Q: The target is a cupin domain-containing protein from Pseudomonadota: MLVYECPAGFGPVRHLHRDDDEILLMERGTIAVWTPLECRTAGPGDVVMLPKGVPHAWRSYGDERVRFQVIVTPGEFEPFFERIVERNLTLADQAELVTVASEAGMDIIGPALNDEEVAAIRAGGRV

The starting binder is a nanobody, numbered sequentially along its chain: EVQLVESGGGLVRAGGSLRLSCAASLRTFTGFGLAIGWFRQDPGKEREFVAAILWRSGVTSYPDSVKGRFTISKDNARNAVYLQMNNLKPEDTAVYYCAVQDLWLGNPEGYYYWGQGTQVTVSS

Structure prediction before any mutation:
């Protein structure tokens, strides 16, 4: 289990984990959450279930730093970051990031949520 | 909050060594993608990557210009990273900055925390 903190306005690209389930336990701040079938918001005290094989993204918003606990099981996410550092990659190296992610059991399937998409989710819509 | 304080800069002759330190006031070093590194900058130029360490795993990276001469390391108990710089050359002269970033959630424009910098000057 890990504790994660970030400023508002941040989140990962749309992706899935082939072999890892992910559970977010929200402590502070709010996030918009996207999956193909459902969009929602999550705030303090909420639990977000992100099953393996299901594409997802989330993005923090509002005025507070976001804090949540992350449970990843069986937990093989660290190799992705090791490969990024070893190869000195940045977010600008998108094609190589897709390859590295796939080698680490993740499929990157689309861009991060943008401001318009977050606003739509906050309003109860889908994107 | 994150606050980064660099130290260890100074004047050294070519061929010499310096060890830079970066003390961080990070409340947690727990994210999978949390990286701490060093950048350097000449006046009027873009910052240049020098070294990085992935905090959880200890995996490191260096550009070819410093590989084999510079070593980054960490001290979990002190929340600190170090840059050992050996066989220094005049072209290593720069302001060296410590930086913290998250490699997964990074927005190139807004997810870095930077220190104030420490001057390294290498004389002939």
């Amino acid at each position: 289990m890990l504790v994660y903190e970030c400023p508002a306005g941040f989140g990962p690209v749309r992706h899935l984990h082939r072999d890892d389930d992910e559970i977010l336990l929200m402590e502070r701040g709010t996030i918009a959450v996207w999956t193909p079938l459902e969009c929602r918001t999550a705030g303090p005290g909420d639990v977000v279930m992100l099953p393996k094989g299901v594409p997802h993204a989330w993005r923090s918003y509002g005025d507070e730093r976001v804090r949540f606990q992350v449970i990843v099981t069986p937990g093989e996410f660290e190799p992705f970051f090791e490969r990024i550092v070893e190869r000195n990659l940045t977010l600008a190296d998108q094609a190589e990031l897709v390859t590295v992610a796939s080698e680490a059991g993740m499929d990157i399937i689309g861009p991060a949520l943008n401001d318009e998409e977050v606003a739509a989710i906050r309003a109860g819509g889908r994107v | 909050e994150v606050q980064l304080v660099e130290s260890g800069g100074g004047l050294v002759r070519a061929g010499g060594s310096l060890r830079l330190s970066c003390a961080a006031s990070l409340r947690t070093f727990t994210g999978f993608g949390l990286a701490i590194g060093w950048f350097r900058q000449d006046p009027g130029k873009e910052r240049e990557f020098v070294a990085a360490i992935l905090w959880r795993s200890g995996v490191t990276s260096y550009p070819d210009s410093v590989k084999g001469r510079f070593t980054i390391s960490k001290d979990n108990a002190r929340n600190a990273v170090y840059l050992q710089m050996n066989n220094l050359k005049p072209e290593d002269t720069a302001v060296y900055y410590c930086a913290v970033q998250d490699l997964w959630l990074g927005n190139p424009e807004g997810y870095y925390y930077w220190g104030q910098g420490t001057q390294v000057t290498v004389s002939s």

A: All structures and binding effects here are computed estimates that await experimental confirmation.

Q: The first trial gives the binder phenylalanine in place of Thr60, threonine in place of Leu105 and phenylalanine in place of Tyr111. On the target, Thr60 grazes Val85 and Glu86, Leu105 rests against Tyr4, Cys6, Gly11, Pro12 and Trp58, and Tyr111 meets Phe10. How does binding change?

A: Predicted binding stays about level, so the start remains the running best. Thr105 hydrogen-bonds to the target's Tyr4 and Gly11, perhaps offsetting lost nonpolar contact, while Phe111 has no steady partner.

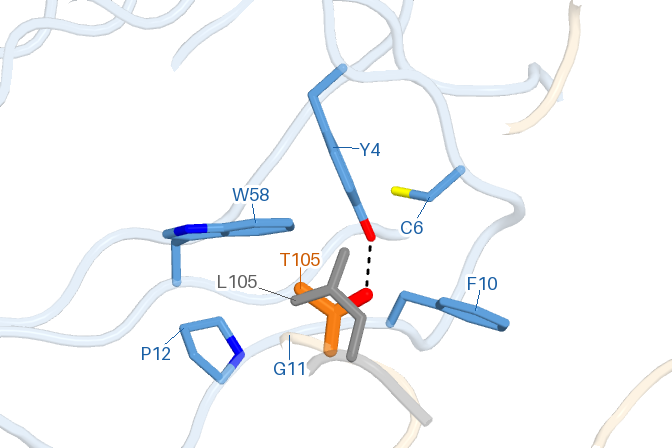
Threonine (orange) in place of Leu105 (gray), with target residues including Tyr4, Gly11 and Trp58 in blue. In every panel, a dashed line is a polar contact in that particular model; the text follows the consensus of the predictions, so the two can differ.

Q: What is the binding consequence of leucine in place of Gly33, which grazes the target's Phe81, and asparagine in place of Gly110, which has no steady contact?

A: Reduced binding is predicted, and neither is kept. No reliable bound arrangement emerges, so contacts cannot explain the loss.

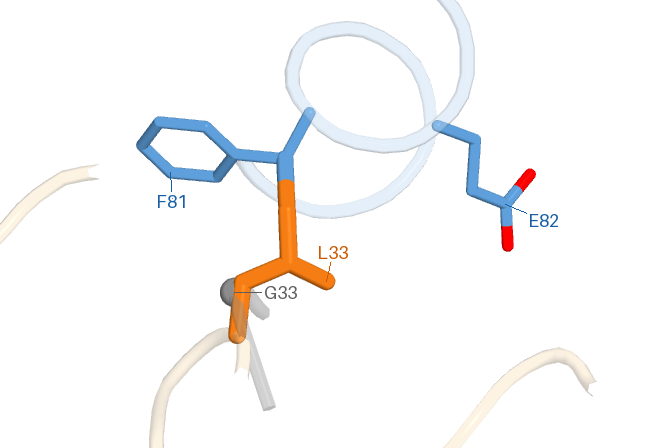
Leucine in place of Gly33, with target Phe81 and Glu82.

Q: Take serine in place of Arg56, asparagine in place of Asp102 and arginine in place of Tyr113. The old residues only brush the target: Arg56 at Leu2 and Glu78, Asp102 at Tyr4, Tyr113 at Pro7. Is binding tightened or loosened?

A: Tightened, by the look of the prediction, and this becomes the running best. Ser56 hydrogen-bonds to target Glu78, Asn102 stays in light contact, and Arg113 has no steady partner. The binder's Thr30 moves its hydrogen bond from target Val3 to Glu5. The new polar contacts may help, but no replacement earns separate credit.

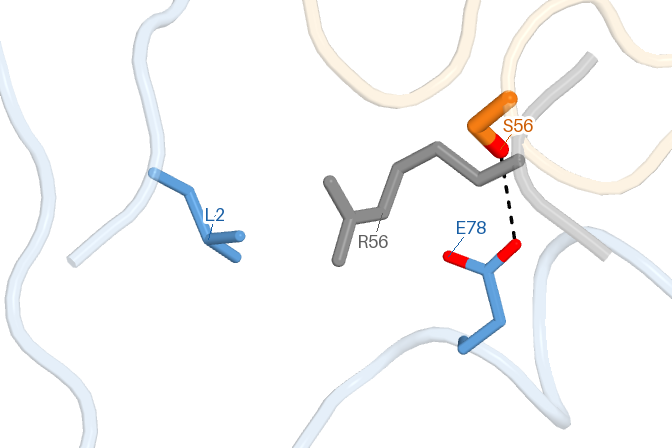
Serine in place of Arg56, with target Leu2 and Glu78.

Q: How would histidine in place of Val59 and leucine in place of Gly106 change engagement? Val59 lies against the target's Glu82, Val85 and Glu86, and Gly106 shares a backbone hydrogen bond with its Gly11.

A: They strengthen modelled engagement, and both join the running best. The binder shifts, with His59 hydrogen-bonding to target Glu86 and Leu106 covering Val13, His15 and Phe80. The binder's Trp104 now reaches target Leu2, Tyr4 and Val70. A polar partner for an acid and extra nonpolar burial could both contribute.

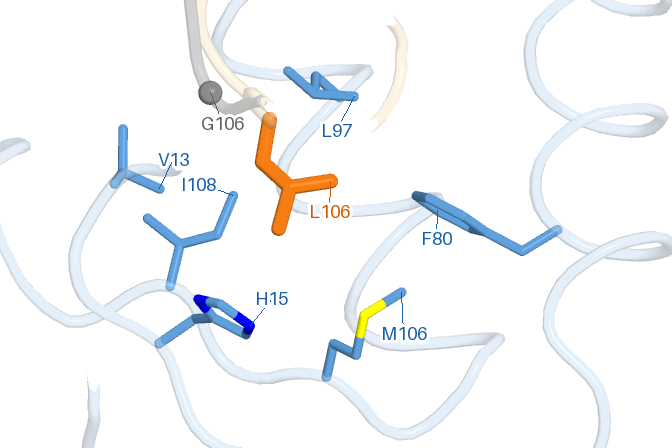
Leucine in place of Gly106, with the old binder overlaid on the new pose beside target Val13, His15 and Phe80.

Q: Consider leucine in place of Ser61, isoleucine in place of Asn107 and histidine in place of Pro108. On the target, Ser61 hydrogen-bonds to Asn88 and the Val85 backbone, Asn107 touches Val13, and Pro108 meets Leu91 and Ala92. Is this a poorer binder than the running best?

A: Yes, a far poorer one in the prediction, with no dependable placement. Leucine cannot make serine's side-chain hydrogen bonds, which is one possible cause.

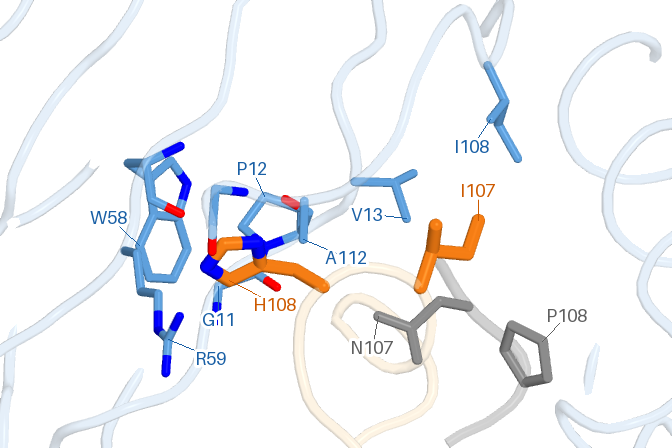
Histidine in place of Pro108 and isoleucine in place of Asn107, overlaid on the earlier pose beside target Val13, Trp58 and Arg59.

Q: Now come threonine in place of His59, glutamate in place of Gln101 and arginine in place of Trp104. His59 bonds to target Glu86, Gln101 touches Leu91, and Trp104 sits among Leu2, Tyr4, Val70, Phe77 and Phe81. A weaker or stronger partner?

A: Much weaker, the prediction suggests, and its position is uncertain. Burying charged arginine in that oily patch is plausibly costly, though the other replacements may share the blame.

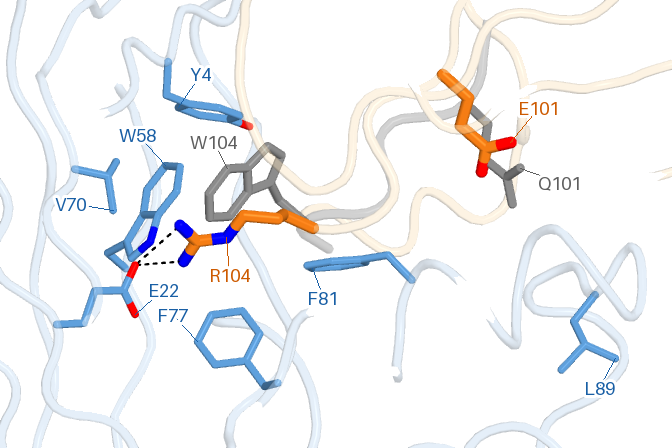
Arginine in place of Trp104 and glutamate in place of Gln101, with target Tyr4, Phe77, Phe81 and Leu89.

Q: What do tyrosine in place of Phe32 and arginine in place of Ser56 do to binding? Phe32 touches target Leu2 and Glu78 and pairs with the Val3 backbone, while Ser56 hydrogen-bonds to Glu78.

A: They sharply erode predicted binding. Tyr32 hydrogen-bonds to the target's Phe77 backbone and Arg56 forms a salt bridge with Glu78, while binder Trp104 leaves target Leu2. These mostly attractive contacts do not explain so large a drop.

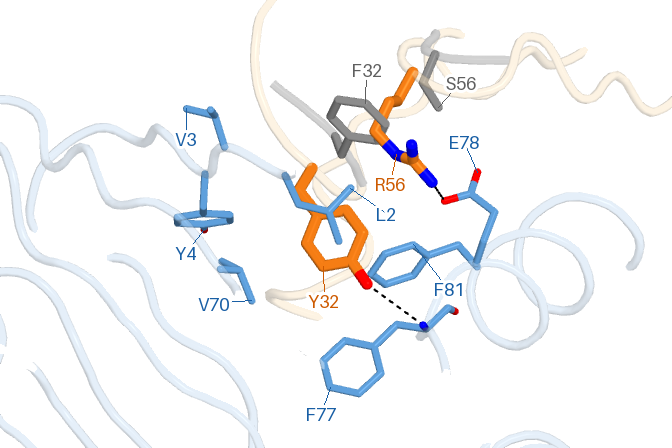
Tyrosine in place of Phe32 and arginine in place of Ser56, with target Leu2, Phe77 and Glu78.

Q: What follows from serine in place of Ala52, glutamate in place of Ser61 and asparagine in place of Glu109? Ala52 skims target Val85, Ser61 bonds to Val85 and Asn88, and Glu109 has no lasting contact.

A: Greatly reduced binding is expected, with no trustworthy arrangement to inspect. Glutamate may be too long for serine's spot, or be repelled by the target's nearby Glu86.

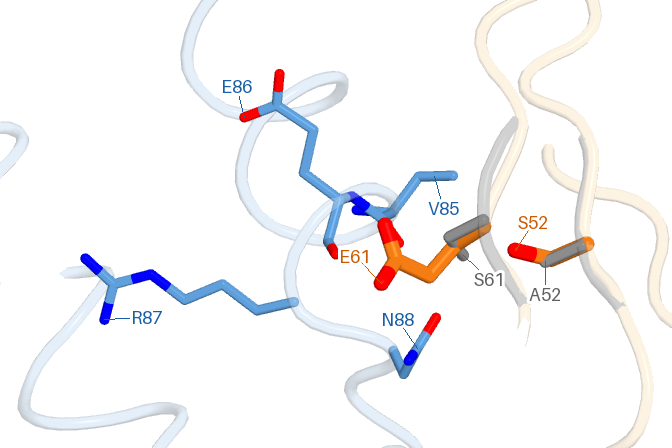
Glutamate in place of Ser61 and serine in place of Ala52, overlaid on the earlier pose beside target Val85, Glu86 and Asn88.

Q: With tyrosine in place of Phe32, beside target Leu2 and Glu78, and phenylalanine in place of Trp104, in the target's oily patch, is binding tightened or loosened?

A: Loosened, as modelled. Tyr32 hydrogen-bonds to the target backbone at Phe77 and Glu78, and Phe104 meets Tyr4, Trp58, Phe77 and Phe81. The binder's His59 loses its bond to target Glu86, which may contribute.

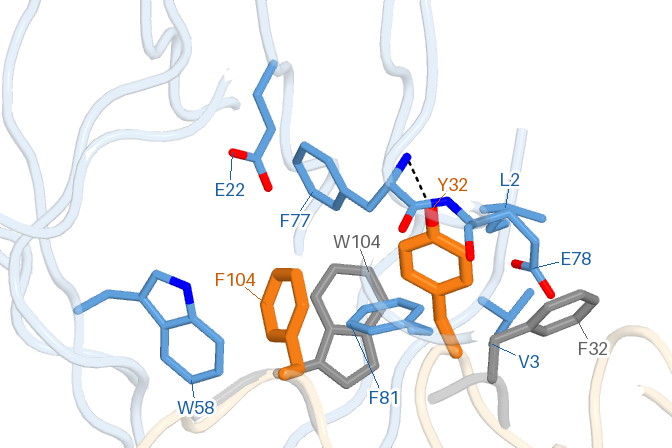
Phenylalanine in place of Trp104 and tyrosine in place of Phe32, with target Trp58, Phe77 and Phe81.

Q: How does engagement change if tyrosine in place of Phe32, at that same Leu2 and Glu78 site, comes with aspartate in place of Asn102, which hydrogen-bonds to target Tyr4?

A: Computed engagement weakens. Asp102 keeps the Tyr4 bond and Tyr32 bonds to target Glu78. The cost may lie elsewhere, as binder Thr30 releases target Glu5, and binder Tyr112 leaves Cys6 and Pro7.

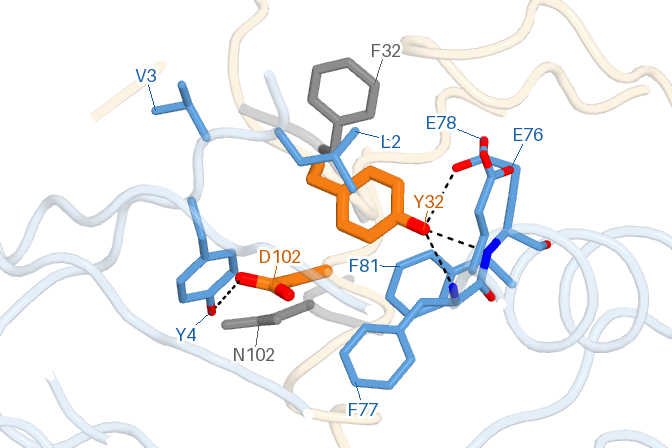
Tyrosine in place of Phe32 and aspartate in place of Asn102, with target Tyr4, Phe77 and Glu78.

Q: Do leucine in place of His59 and threonine in place of Gly110 make a poorer binder? His59 touches target Glu82 and bonds to Glu86, and Gly110 grazes Leu91.

A: Yes, it is predicted to be much poorer. Leu59 lies against the target's Glu82, Val85 and Glu86 without the hydrogen bond, and Thr110 finds no steady partner. That acidic surface probably prefers histidine, though losing a flexible glycine could also matter.

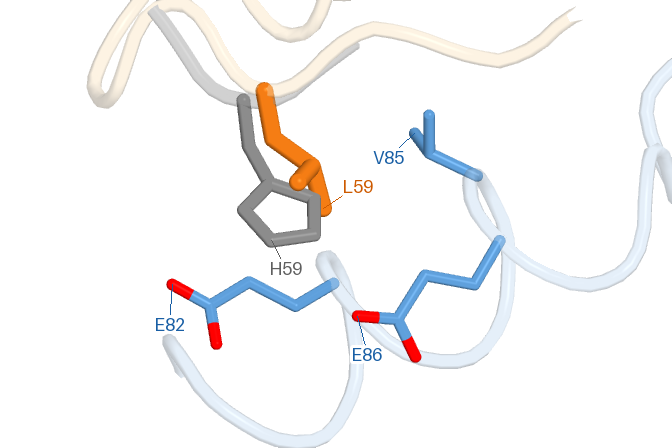
Leucine in place of His59, with target Glu82, Val85 and Glu86.

Q: Take serine in place of Gly31, tyrosine in place of Phe32 and phenylalanine in place of Leu106. Gly31 brushes target Val3, Phe32 pairs with that residue's backbone, and Leu106 covers Val13, His15 and Phe80. Weaker or stronger?

A: Far weaker, it appears from the prediction. The binder shifts, Ser31 makes only light contact, and Phe106 meets target Pro12, Val13, Phe80 and Leu91. Hydrogen bonds to the target strand at Val3, Tyr4 and Glu5 disappear, suggesting that the added bulk unseats this edge.

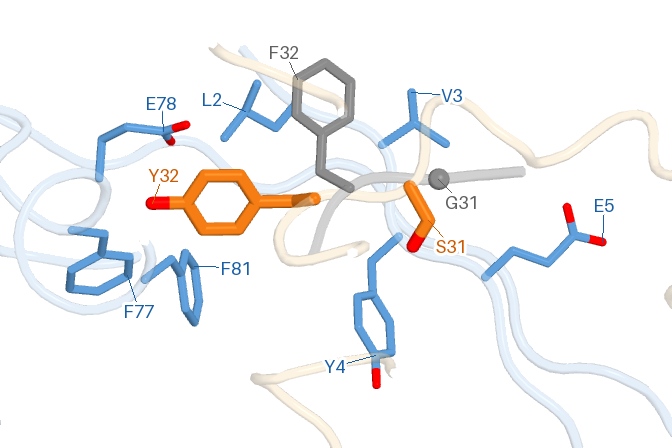
Tyrosine in place of Phe32 and serine in place of Gly31, with target Val3, Tyr4 and Glu5.

Q: How does binding respond to tyrosine in place of Phe32, leucine in place of Gln101 and tryptophan in place of Pro108? On the target, Phe32 touches Leu2 and Glu78, Gln101 meets Leu91, and Pro108 meets Leu91 and Ala92.

A: Predicted binding erodes severely, leaving no credible placement. Trading rigid proline for bulky tryptophan might distort the binder's CDR3 loop, but the effects cannot be separated.

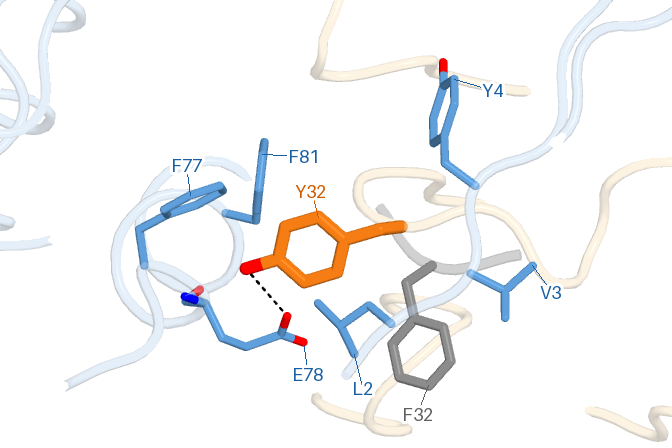
Tyrosine in place of Phe32, with target Leu2, Phe77 and Phe81.

Q: What is the consequence of alanine in place of Thr30, proline in place of Ser57 and leucine in place of Glu109? Thr30 hydrogen-bonds to target Glu5, Ser57 skims Glu78 and Glu82, and Glu109 lacks a steady partner.

A: Computed binding is greatly reduced, and the contacts are uncertain. Alanine removes a bonding hydroxyl and proline restricts the backbone, either of which might hurt.

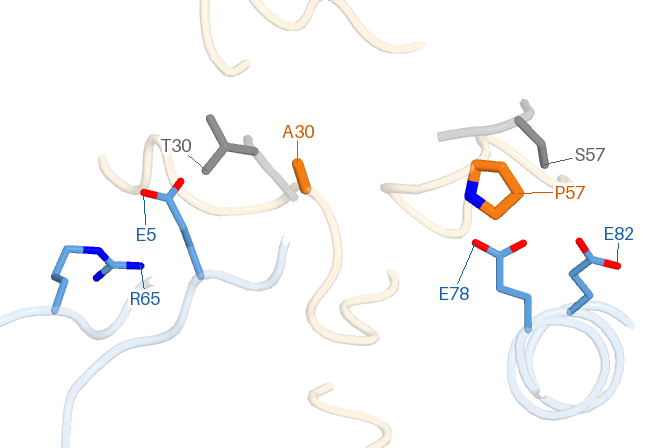
Alanine in place of Thr30 and proline in place of Ser57, with target Glu5, Glu78 and Glu82.

Q: With arginine in place of Gln101, which touches target Leu91, and phenylalanine in place of Trp104, in the oily patch, does binding tighten or loosen?

A: Seemingly neither in the prediction, so the running best stands. Arg101 hydrogen-bonds to the target's Leu89 backbone, and Phe104 nestles among Tyr4, Glu22, Trp58, Phe68, Val70 and Phe77. Lost hydrogen bonds to target Tyr4 and Glu5 may cancel any gain.

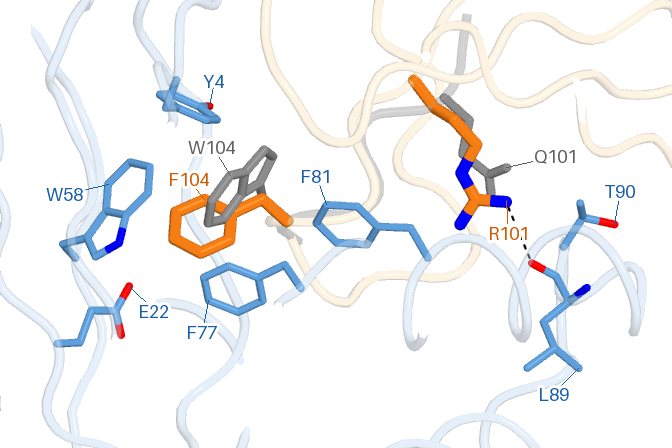
Phenylalanine in place of Trp104 and arginine in place of Gln101, with target Tyr4, Trp58 and Leu89.

Q: How would arginine in place of Ser56, which bonds to target Glu78, and phenylalanine in place of Trp104, in the same oily patch, change engagement?

A: They strengthen predicted engagement, giving a new running best. Arg56 only brushes target Met1, Leu2 and Glu78, while Phe104 sits among Tyr4, Trp58, Phe68, Phe77 and Phe81. The binder's Phe32 gains contact with target Val3, Tyr4 and Val70. The smaller ring may let both phenylalanines settle in, although its mixed results suggest that the accompanying replacements matter.

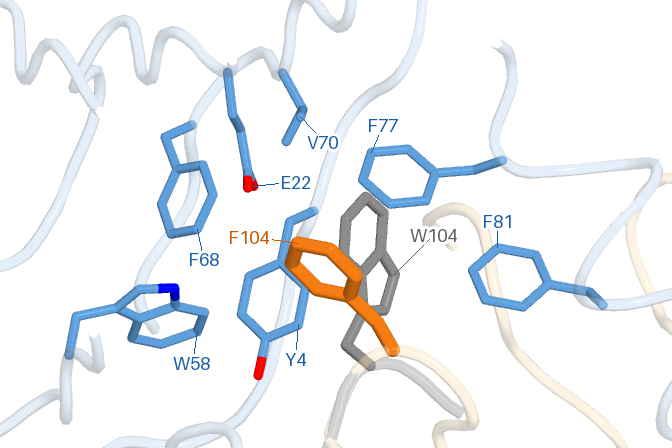
Phenylalanine in place of Trp104, with target Tyr4, Trp58, Phe68, Phe77 and Phe81.

Q: On this background, do tyrosine in place of Phe32 and aspartate in place of Asn102 make a poorer binder? Phe32 now touches target Leu2, Val3, Tyr4, Val70, Phe77 and Phe81, and Asn102 rests on Tyr4.

A: No, a roughly equivalent one is predicted, and neither is kept. Tyr32 touches less of the target but hydrogen-bonds to its Phe77 backbone, and Asp102 bonds to Tyr4. This pair fared worse earlier, so its cost seems to depend on its surroundings.

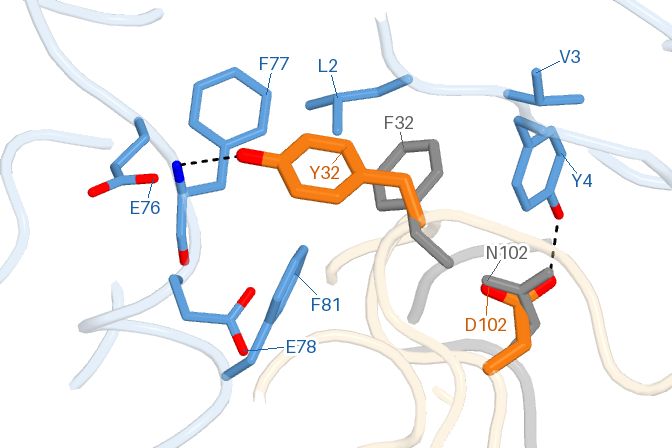
Tyrosine in place of Phe32 and aspartate in place of Asn102, with target Leu2, Tyr4 and Phe77.

Q: Which design is best overall?

A: The best predicted binder is: EVQLVESGGGLVRAGGSLRLSCAASLRTFTGFGLAIGWFRQDPGKEREFVAAILWRSGHTSYPDSVKGRFTISKDNARNAVYLQMNNLKPEDTAVYYCAVQNLFLLNPEGYYRWGQGTQVTVSS

It carries histidine in place of Val59, asparagine in place of Asp102, phenylalanine in place of Trp104, leucine in place of Gly106 and arginine in place of Tyr113, with position 56 back to arginine. It is predicted to bind far better than the start, with moderate confidence in the interface.

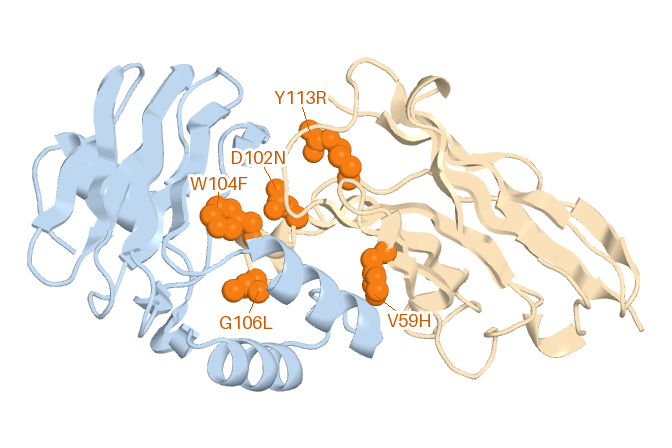
The final complex, with the target pale blue, the binder pale orange and side chains that differ from the start as orange spheres.

Q: What does this target want from a binder?

A: The predictions favor a nonpolar core, with binder Phe32 and Phe104 against the target's Tyr4, Phe77 and Phe81, and leucines at 103, 105 and 106 covering the neighboring surface. Around it they favor hydrogen-bonding side chains: binder Thr30 to target Glu5, His59 to Glu86, and a small Ser61 to the Val85 backbone.

They lean against a charge at binder position 104, larger residues at 61 or 108, and giving up His59. Tyrosine at 32 never features in an improvement, even when it adds hydrogen bonds. Because the replacements come in groups, each of these preferences remains an inference.